Fitting a helical minibinder to a nuclear transport factor 2 family protein

The site on this Bacteroidota protein, a member of the nuclear transport factor 2 family, is largely β-sheet, with aromatic and aliphatic side chains lying among amides and charges. A binder must cover the greasy parts without leaving polar groups stranded. All structures and effects on binding here are a model's informed guesses, and none is measured.

Target: MKQLIFLAALSIGLFSCNSGTTDKNKMENLAIAKKYMEAVETNNAAIMDSLLADNYMGYGPSVGDSINKADAISNWKHNAANLYESVKYTRHQNMALTVGEGEQADPGDWVSNWAYLTIKYKDGRGPVNVWVNAVYKIENGKIARSRTFYNEADVLRQLNYEMVPREDVK

Starting binder, 85 residues: EEYDDFDDKEFLRLLEAMIEKLAEMFFENKDEFDEETQEEIEKLFKEAMRLYKEAEEDMDEDTMMQLQWAMGQILMMLQEAKEEQ

Computed backbone of the complex, before any changes:
């Protein structure tokens, strides 16, 4: 009985020490992703610029889609000024984790977010509602990589486009 | 810049780690879920594992989107089941 209690106390102590450091880093990474999405919602290009690493690359949702930092900010500013009336994230679900601890000097820190994205358009189209996942790789307190997933065909249907098969592919 | 195999391999490692973390959350808390919820979550894990295996062979957009959707559904169900208890 006493040996079992002693072992349990020792295990808790070791776990607590490790968890404390890891939890702080994960909390900081979650906050970075949250601030970035809030900057998107509020069309705050200065905050977006401060949160993206200089070597940032964003990917997806289509294969081959990529965008660097300058173009990501410029494209968002253009859309917020000319296309989007509002952009809102709701129903956030977040996961922070560290991957690849043994292979490199610096393990990869990631945040995965799932949310409903609602976009209203200035020309009266929409709203569009779409389930979106975005993963963010955090390096040195900034977003160095992101990858976004959503159903592009569903977005087009909500904007009153019809998808038809090409004759050569059915 | 172009995509390279190193970026894809890192991303696959991320996906595997996300599935593993979700499984840990499920098993550590499984007594908090009713039988129907456990069965649905297990079904979603089977689908996520199948999609991960497909992504290992051919990382295409549809496979990745479906995998991310399955993991998001698992996470949502884990949180909702706690509210029902």
């Amino acid at each position: 009985m006493k040996q079992l209690i002693f072992l349990a106390a020792l295990s808790i102590g070791l776990f607590s020490c490790n968890s404390g450091t890891t939890d702080k880093n994960k909390m900081e990474n979650l906050a970075i992703a949250k601030k970035y999405m809030e900057a998107v919602e509020t069309n705050n290009a200065a905050i977006m610029d401060s949160l993206l690493a200089d070597n940032y690359m964003g990917y997806g949702p289509s294969v081959g889609d990529s965008i660097n930092k300058a173009d990501a900010i410029s494209n968002w500013k253009h859309n917020a000024a000319n296309l989007y009336e509002s952009v809102k994230y709701t129903r956030h679900q977040n996961m922070a984790l560290t991957v690849g601890e043994g292979e490199q000097a610096d393990p990869g820190d990631w945040v995965s977010n799932w949310a409903y994205l609602t976009i209203k358009y200035k020309d009266g189209r929409g709203p569009v509602n779409v389930w979106v996942n975005a993963v963010y790789k955090i390096e040195n307190g900034k977003i160095a990589r992101s990858r976004t997933f959503y159903n592009e065909a569903d977005v087009l249907r909500q904007l009153n486009y019809e998808m038809v098969p090409r004759e050569d592919v059915k | 810049e172009e995509y390279d195999d190193f970026d894809d391999k890192e991303f696959l490692r991320l996906l595997e780690a996300m599935i593993e973390k979700l499984a840990e959350m499920f098993f550590e808390n499984k007594d908090e879920f009713d039988e129907e919820t456990q069965e649905e979550i297990e079904k979603l894990f089977k689908e996520a594992m199948r999609l991960y295996k497909e992504a290992e062979e051919d990382m295409d957009e549809d496979t990745m989107m479906q995998l991310q959707w399955a993991m998001g559904q698992i996470l949502m169900m884990l949180q909702e089941a706690k509210e029902e208890q």

The binder initially meets the target through helices 1 and 3. Each round makes two mutations in the best design so far.

Round 1. With Met18 to Gln and Met76 to Thr, predicted binding comes out far weaker than for the starting design. Met18, in helix 1, lies against target Met95, Leu97, Ser112 and Trp114. Gln hydrogen-bonds to the last two but leaves Leu97, and the binder shifts. Position 76 is marginal either way, so an amide may be poor payment for lost nonpolar contact.

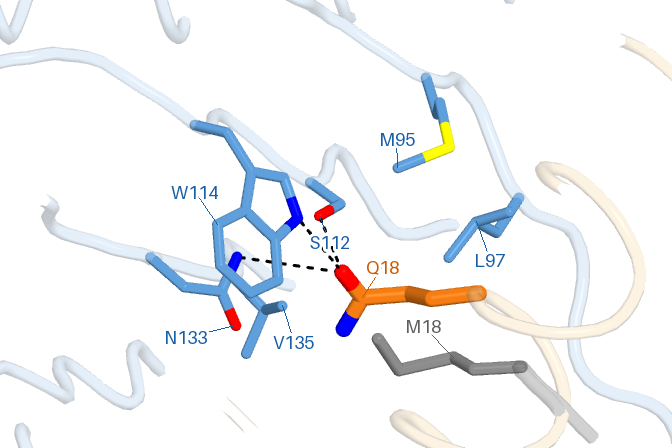
Met18 to Gln near target Met95, Leu97, Ser112 and Trp114, with the old side chain gray, the new orange and the target blue. Each close-up shows one of several predicted models, with close polar atoms joined by dashes; some don't hold up in repeat predictions, and the text doesn't count them.

Round 2. Modeling suggests that, upon Ala17 to Trp and Gln68 to Asn, the binder loses much of its affinity. No reliable placement emerges. Trp may crowd target Val99, which Ala17 touches, or the shorter Asn may fall short of target Asn133 and Phe149.

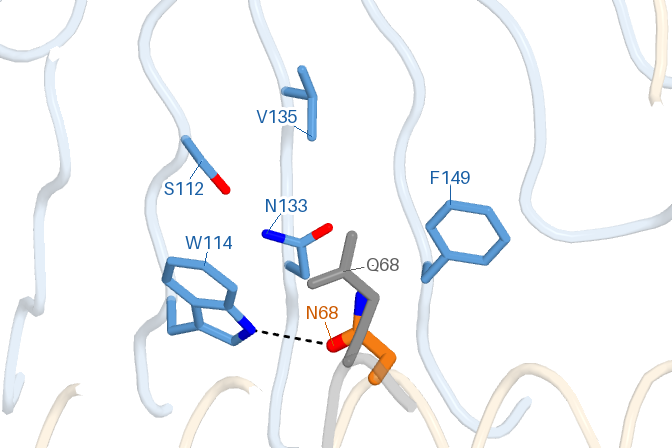
Gln68 to Asn near target Trp114, Asn133 and Phe149.

Round 3. The binder bearing Leu14 to Val and Leu75 to Ser is expected to stick far worse. Its position becomes uncertain. Leu14 normally covers target Leu97, Trp110 and Val135, and Leu75 covers Gln93 and Trp114, so shrinking both plausibly loosens both helices.

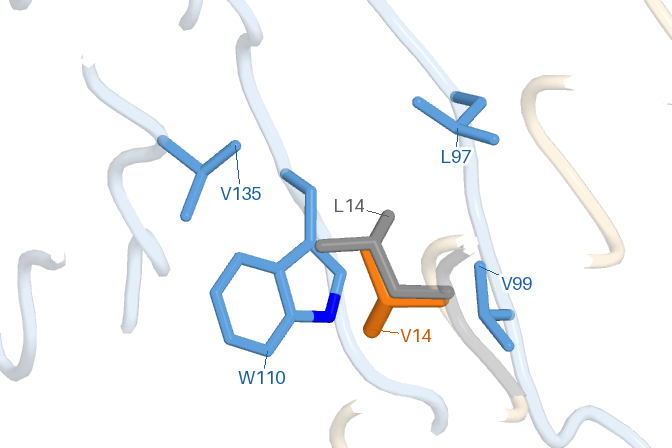
Leu14 to Val, overlaid on the earlier pose, near target Leu97, Trp110 and Val135.

Round 4. For Leu14 to Ile with Lys21 to Arg, the predicted effect is unfavorable. In a shifted pose, Ile keeps target Trp110 and Val135 but misses Leu97. Arg reaches Leu97 yet brings its charge near target Lys26. Either the altered branching or the repulsion could be responsible.

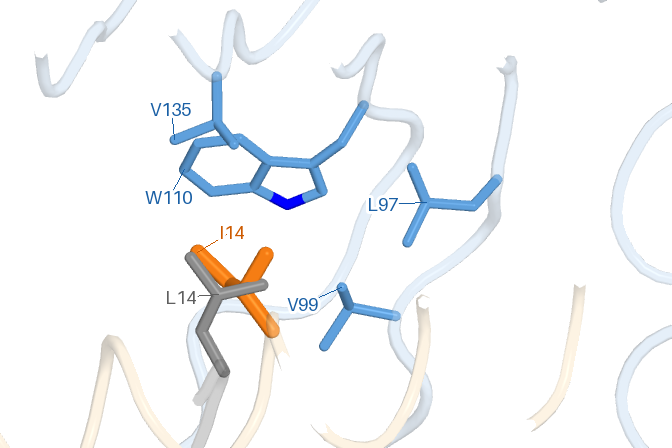
Leu14 to Ile near target Leu97, Trp110 and Val135.

Round 5. The variant with Ala17 to Val and Met64 to Gln is modeled as strongly detrimental. Position 17 moves from target Val99 to Leu97, while Gln only grazes the Phe149 ring that Met64 rests against. That ring probably prefers a nonpolar neighbor.

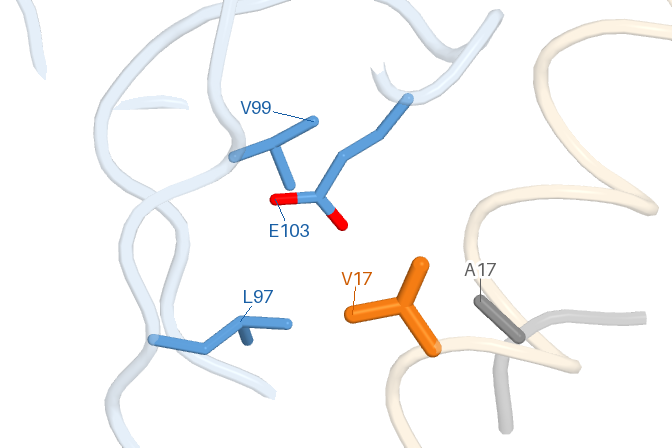
Ala17 to Val near target Leu97 and Val99.

Round 6. With Gln68 to Ile and Gln79 to Ser, predicted binding comes out stronger, and this becomes the best design so far. Ile, in helix 3, surrenders a hydrogen bond to target Asn133 but retains the backbone bond to Trp114 and contact with Asn133 and Phe149. It also lies against Trp114, a natural partner for hydrocarbon. Ser79 gains a hydrogen bond to target Gln93, so either mutation may contribute.

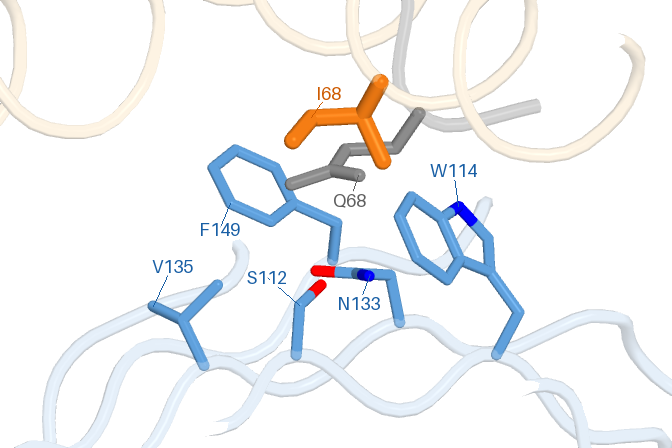
Gln68 to Ile near target Trp114, Asn133 and Phe149.

Round 7. Upon Asp4 to Gln and Ala17 to Arg, the binder loses modeled affinity. Position 4, in a loop, gives up a faint contact with target Tyr59. Arg forms a salt bridge with target Glu103, but the binder shifts and its Leu14 leaves target Val135. The new ion pair apparently cannot offset the disturbance.

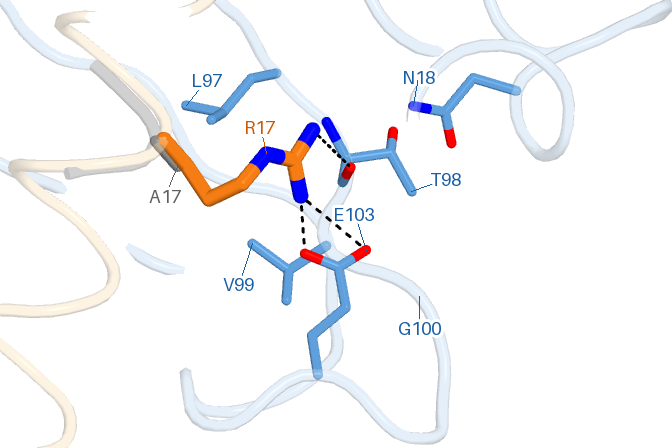
Ala17 to Arg, with the old binder overlaid on the new pose, near target Leu97, Val99 and Glu103.

Round 8. The binder bearing Phe11 to Tyr and Tyr52 to His is predicted to stick better, and both mutations are carried forward. Tyr keeps the ring contact with target Phe149, adds Val135 and Arg147, and hydrogen-bonds to Asn133. As the pose adjusts, binder Phe6 settles against target Val135 and Ser146, though Leu14 leaves Leu97. Position 52 has no lasting target contact, making Tyr11 the likelier cause, although it is not tested alone.

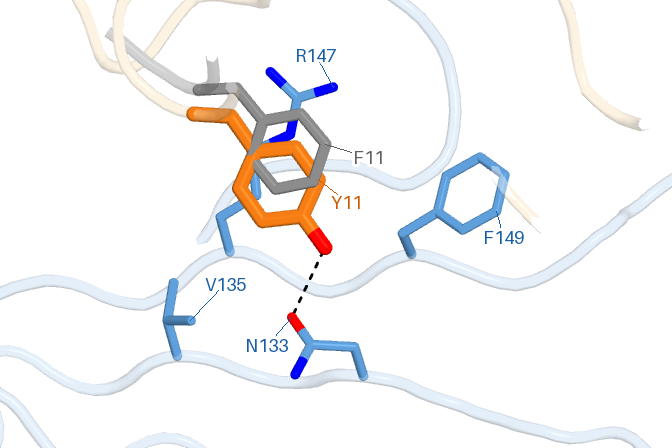
Phe11 to Tyr, with the old binder overlaid on the new pose, near target Asn133, Val135, Arg147 and Phe149.

Round 9. For Met18 to Ile with Met64 to Val, the computed effect is neutral, and the round 8 design stays. Ile keeps target Met95 and exchanges Ser112 for Leu97 and Trp114, while Val still meets Phe149. Both positions seem to need nonpolar character more than methionine itself.

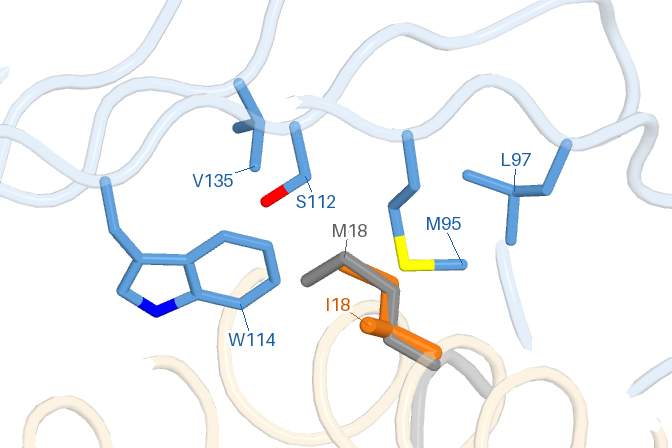
Met18 to Ile near target Met95, Leu97 and Trp114.

Round 10. The variant with Asp8 to Phe and Ile68 to Leu is modeled as detrimental. Phe forfeits a salt bridge to target Arg147 for only glancing contacts. Leu loses target Trp131, which Ile68 touches in the best design so far, and binder Phe6 sheds contacts too. Charge and shape may both matter.

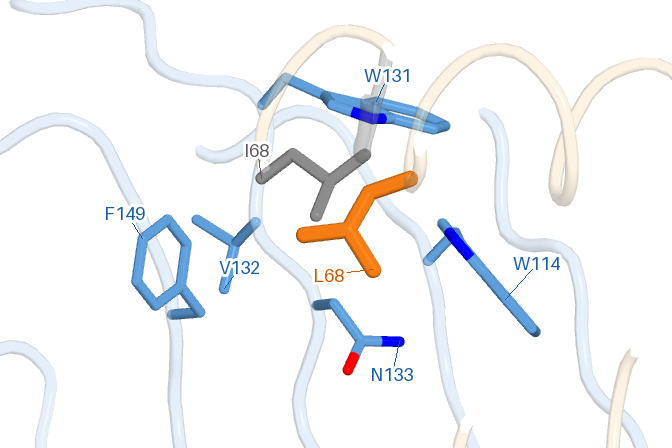
Ile68 to Leu near target Trp114, Trp131, Asn133 and Phe149.

Round 11. With Tyr11 to Asp and Met64 to Asp, predicted binding comes out far weaker. Asp11 pairs with target Arg147 but abandons Asn133, Val135 and Phe149, and Asp64 sets a carboxylate against Phe149. The pose shifts. Surrounding that ring with charge is probably costly.

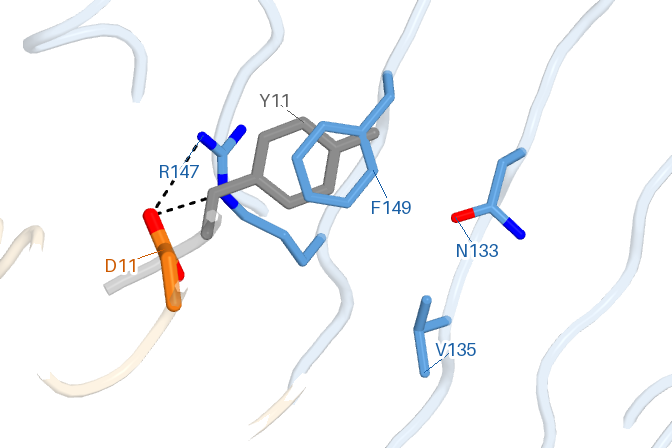
Tyr11 to Asp near target Asn133, Val135, Arg147 and Phe149.

Round 12. Upon Trp69 to Met and Leu75 to Asn, the binder roughly retains its modeled affinity, and neither mutation is kept. Met still meets target Trp131. Asn covers less than Leu but holds Trp114 and hydrogen-bonds to the backbone of target Asn94, which may compensate. Polarity alone is therefore unlikely to explain round 3.

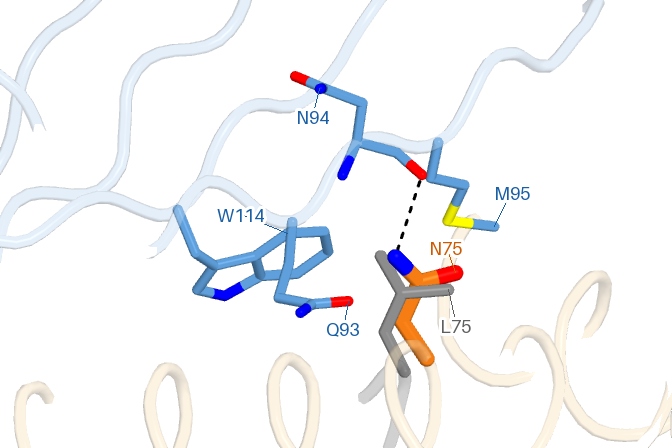
Leu75 to Asn near target Gln93, Asn94, Met95 and Trp114.

Round 13. The binder bearing Asp5 to Trp and Ile68 to Val is expected to stick worse. Trp, like Asp, only skims target Tyr59. Val, one carbon shorter than Ile, loses target Trp131 and Phe149, suggesting that β-branching needs sufficient reach as well.

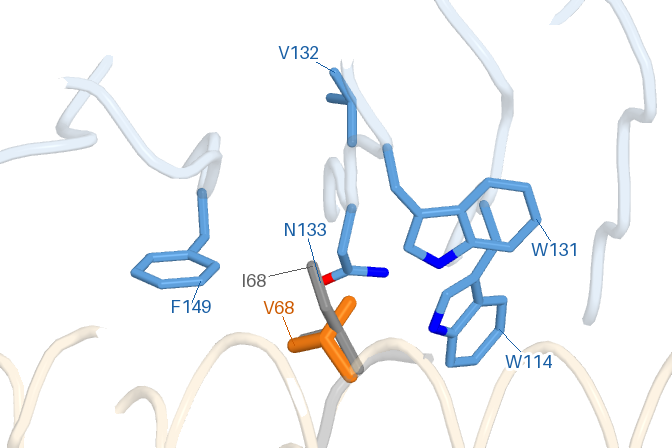
Ile68 to Val near target Trp131, Asn133 and Phe149.

Round 14. For Leu22 to Asp with Ile68 to Gln, the predicted effect is strongly unfavorable. The model finds no dependable arrangement. Asp replaces a nonpolar partner of target Met95, and Gln returns an amide to the aromatic cluster. Since the starting design docks with Gln68, Asp22 may carry much of the cost.

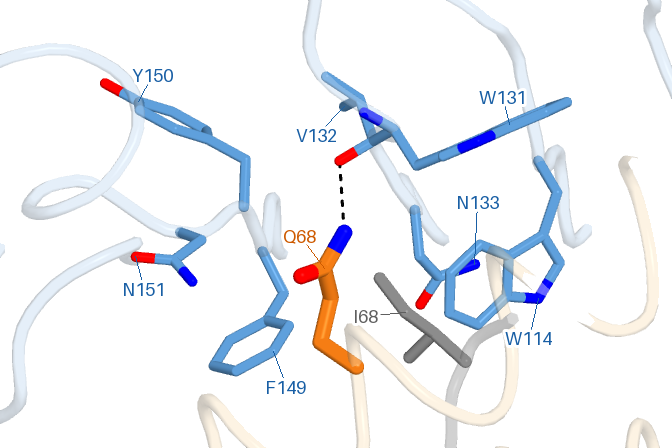
Ile68 to Gln near target Trp114, Trp131, Asn133 and Phe149.

Round 15. The variant with Leu15 to Ile and Ser79 to Asn is modeled as inconsequential and is not kept. Position 15 loses a faint touch on target Asn133. Asn hydrogen-bonds to target Gln93, which Ser79 now only brushes, while binder Met76 loses its own bond there. The exchange may simply balance.

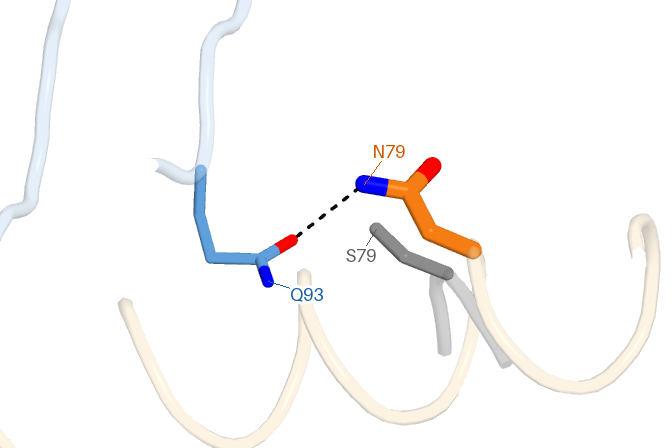
Ser79 to Asn near target Gln93.

The best design overall comes from round 8. It carries Phe11 to Tyr, Tyr52 to His, Gln68 to Ile and Gln79 to Ser, with a confidently modeled interface and far better predicted binding than the start.

Final binder: EEYDDFDDKEYLRLLEAMIEKLAEMFFENKDEFDEETQEEIEKLFKEAMRLHKEAEEDMDEDTMMQLIWAMGQILMMLSEAKEEQ

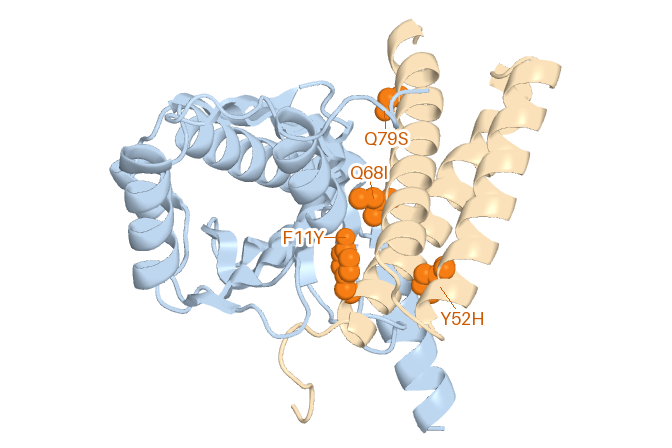
The final complex, with the target pale blue, the binder pale orange and the side chains differing from the start as orange spheres.

The predictions favor nonpolar coverage of the sheet with well-placed polar partners, though paired mutations leave individual contributions uncertain. Binder position 68 does best with Ile, among target Trp114, Trp131 and Phe149. Position 11 favors Tyr, offering a ring to target Phe149 and a hydrogen bond to Asn133. Binder Phe6 and Leu14 cover target Trp110 and Val135, while Asp8 pairs with Arg147. Positions 18 and 22 suit nonpolar side chains against target Met95, as does 64 against Phe149. Position 75 accepts Leu or a hydrogen-bonding Asn. The predictions argue against enlarging Ala17, replacing Leu14 with β-branched residues, putting carboxylates at 11, 22 or 64, and trading nonpolar contact for an isolated salt bridge.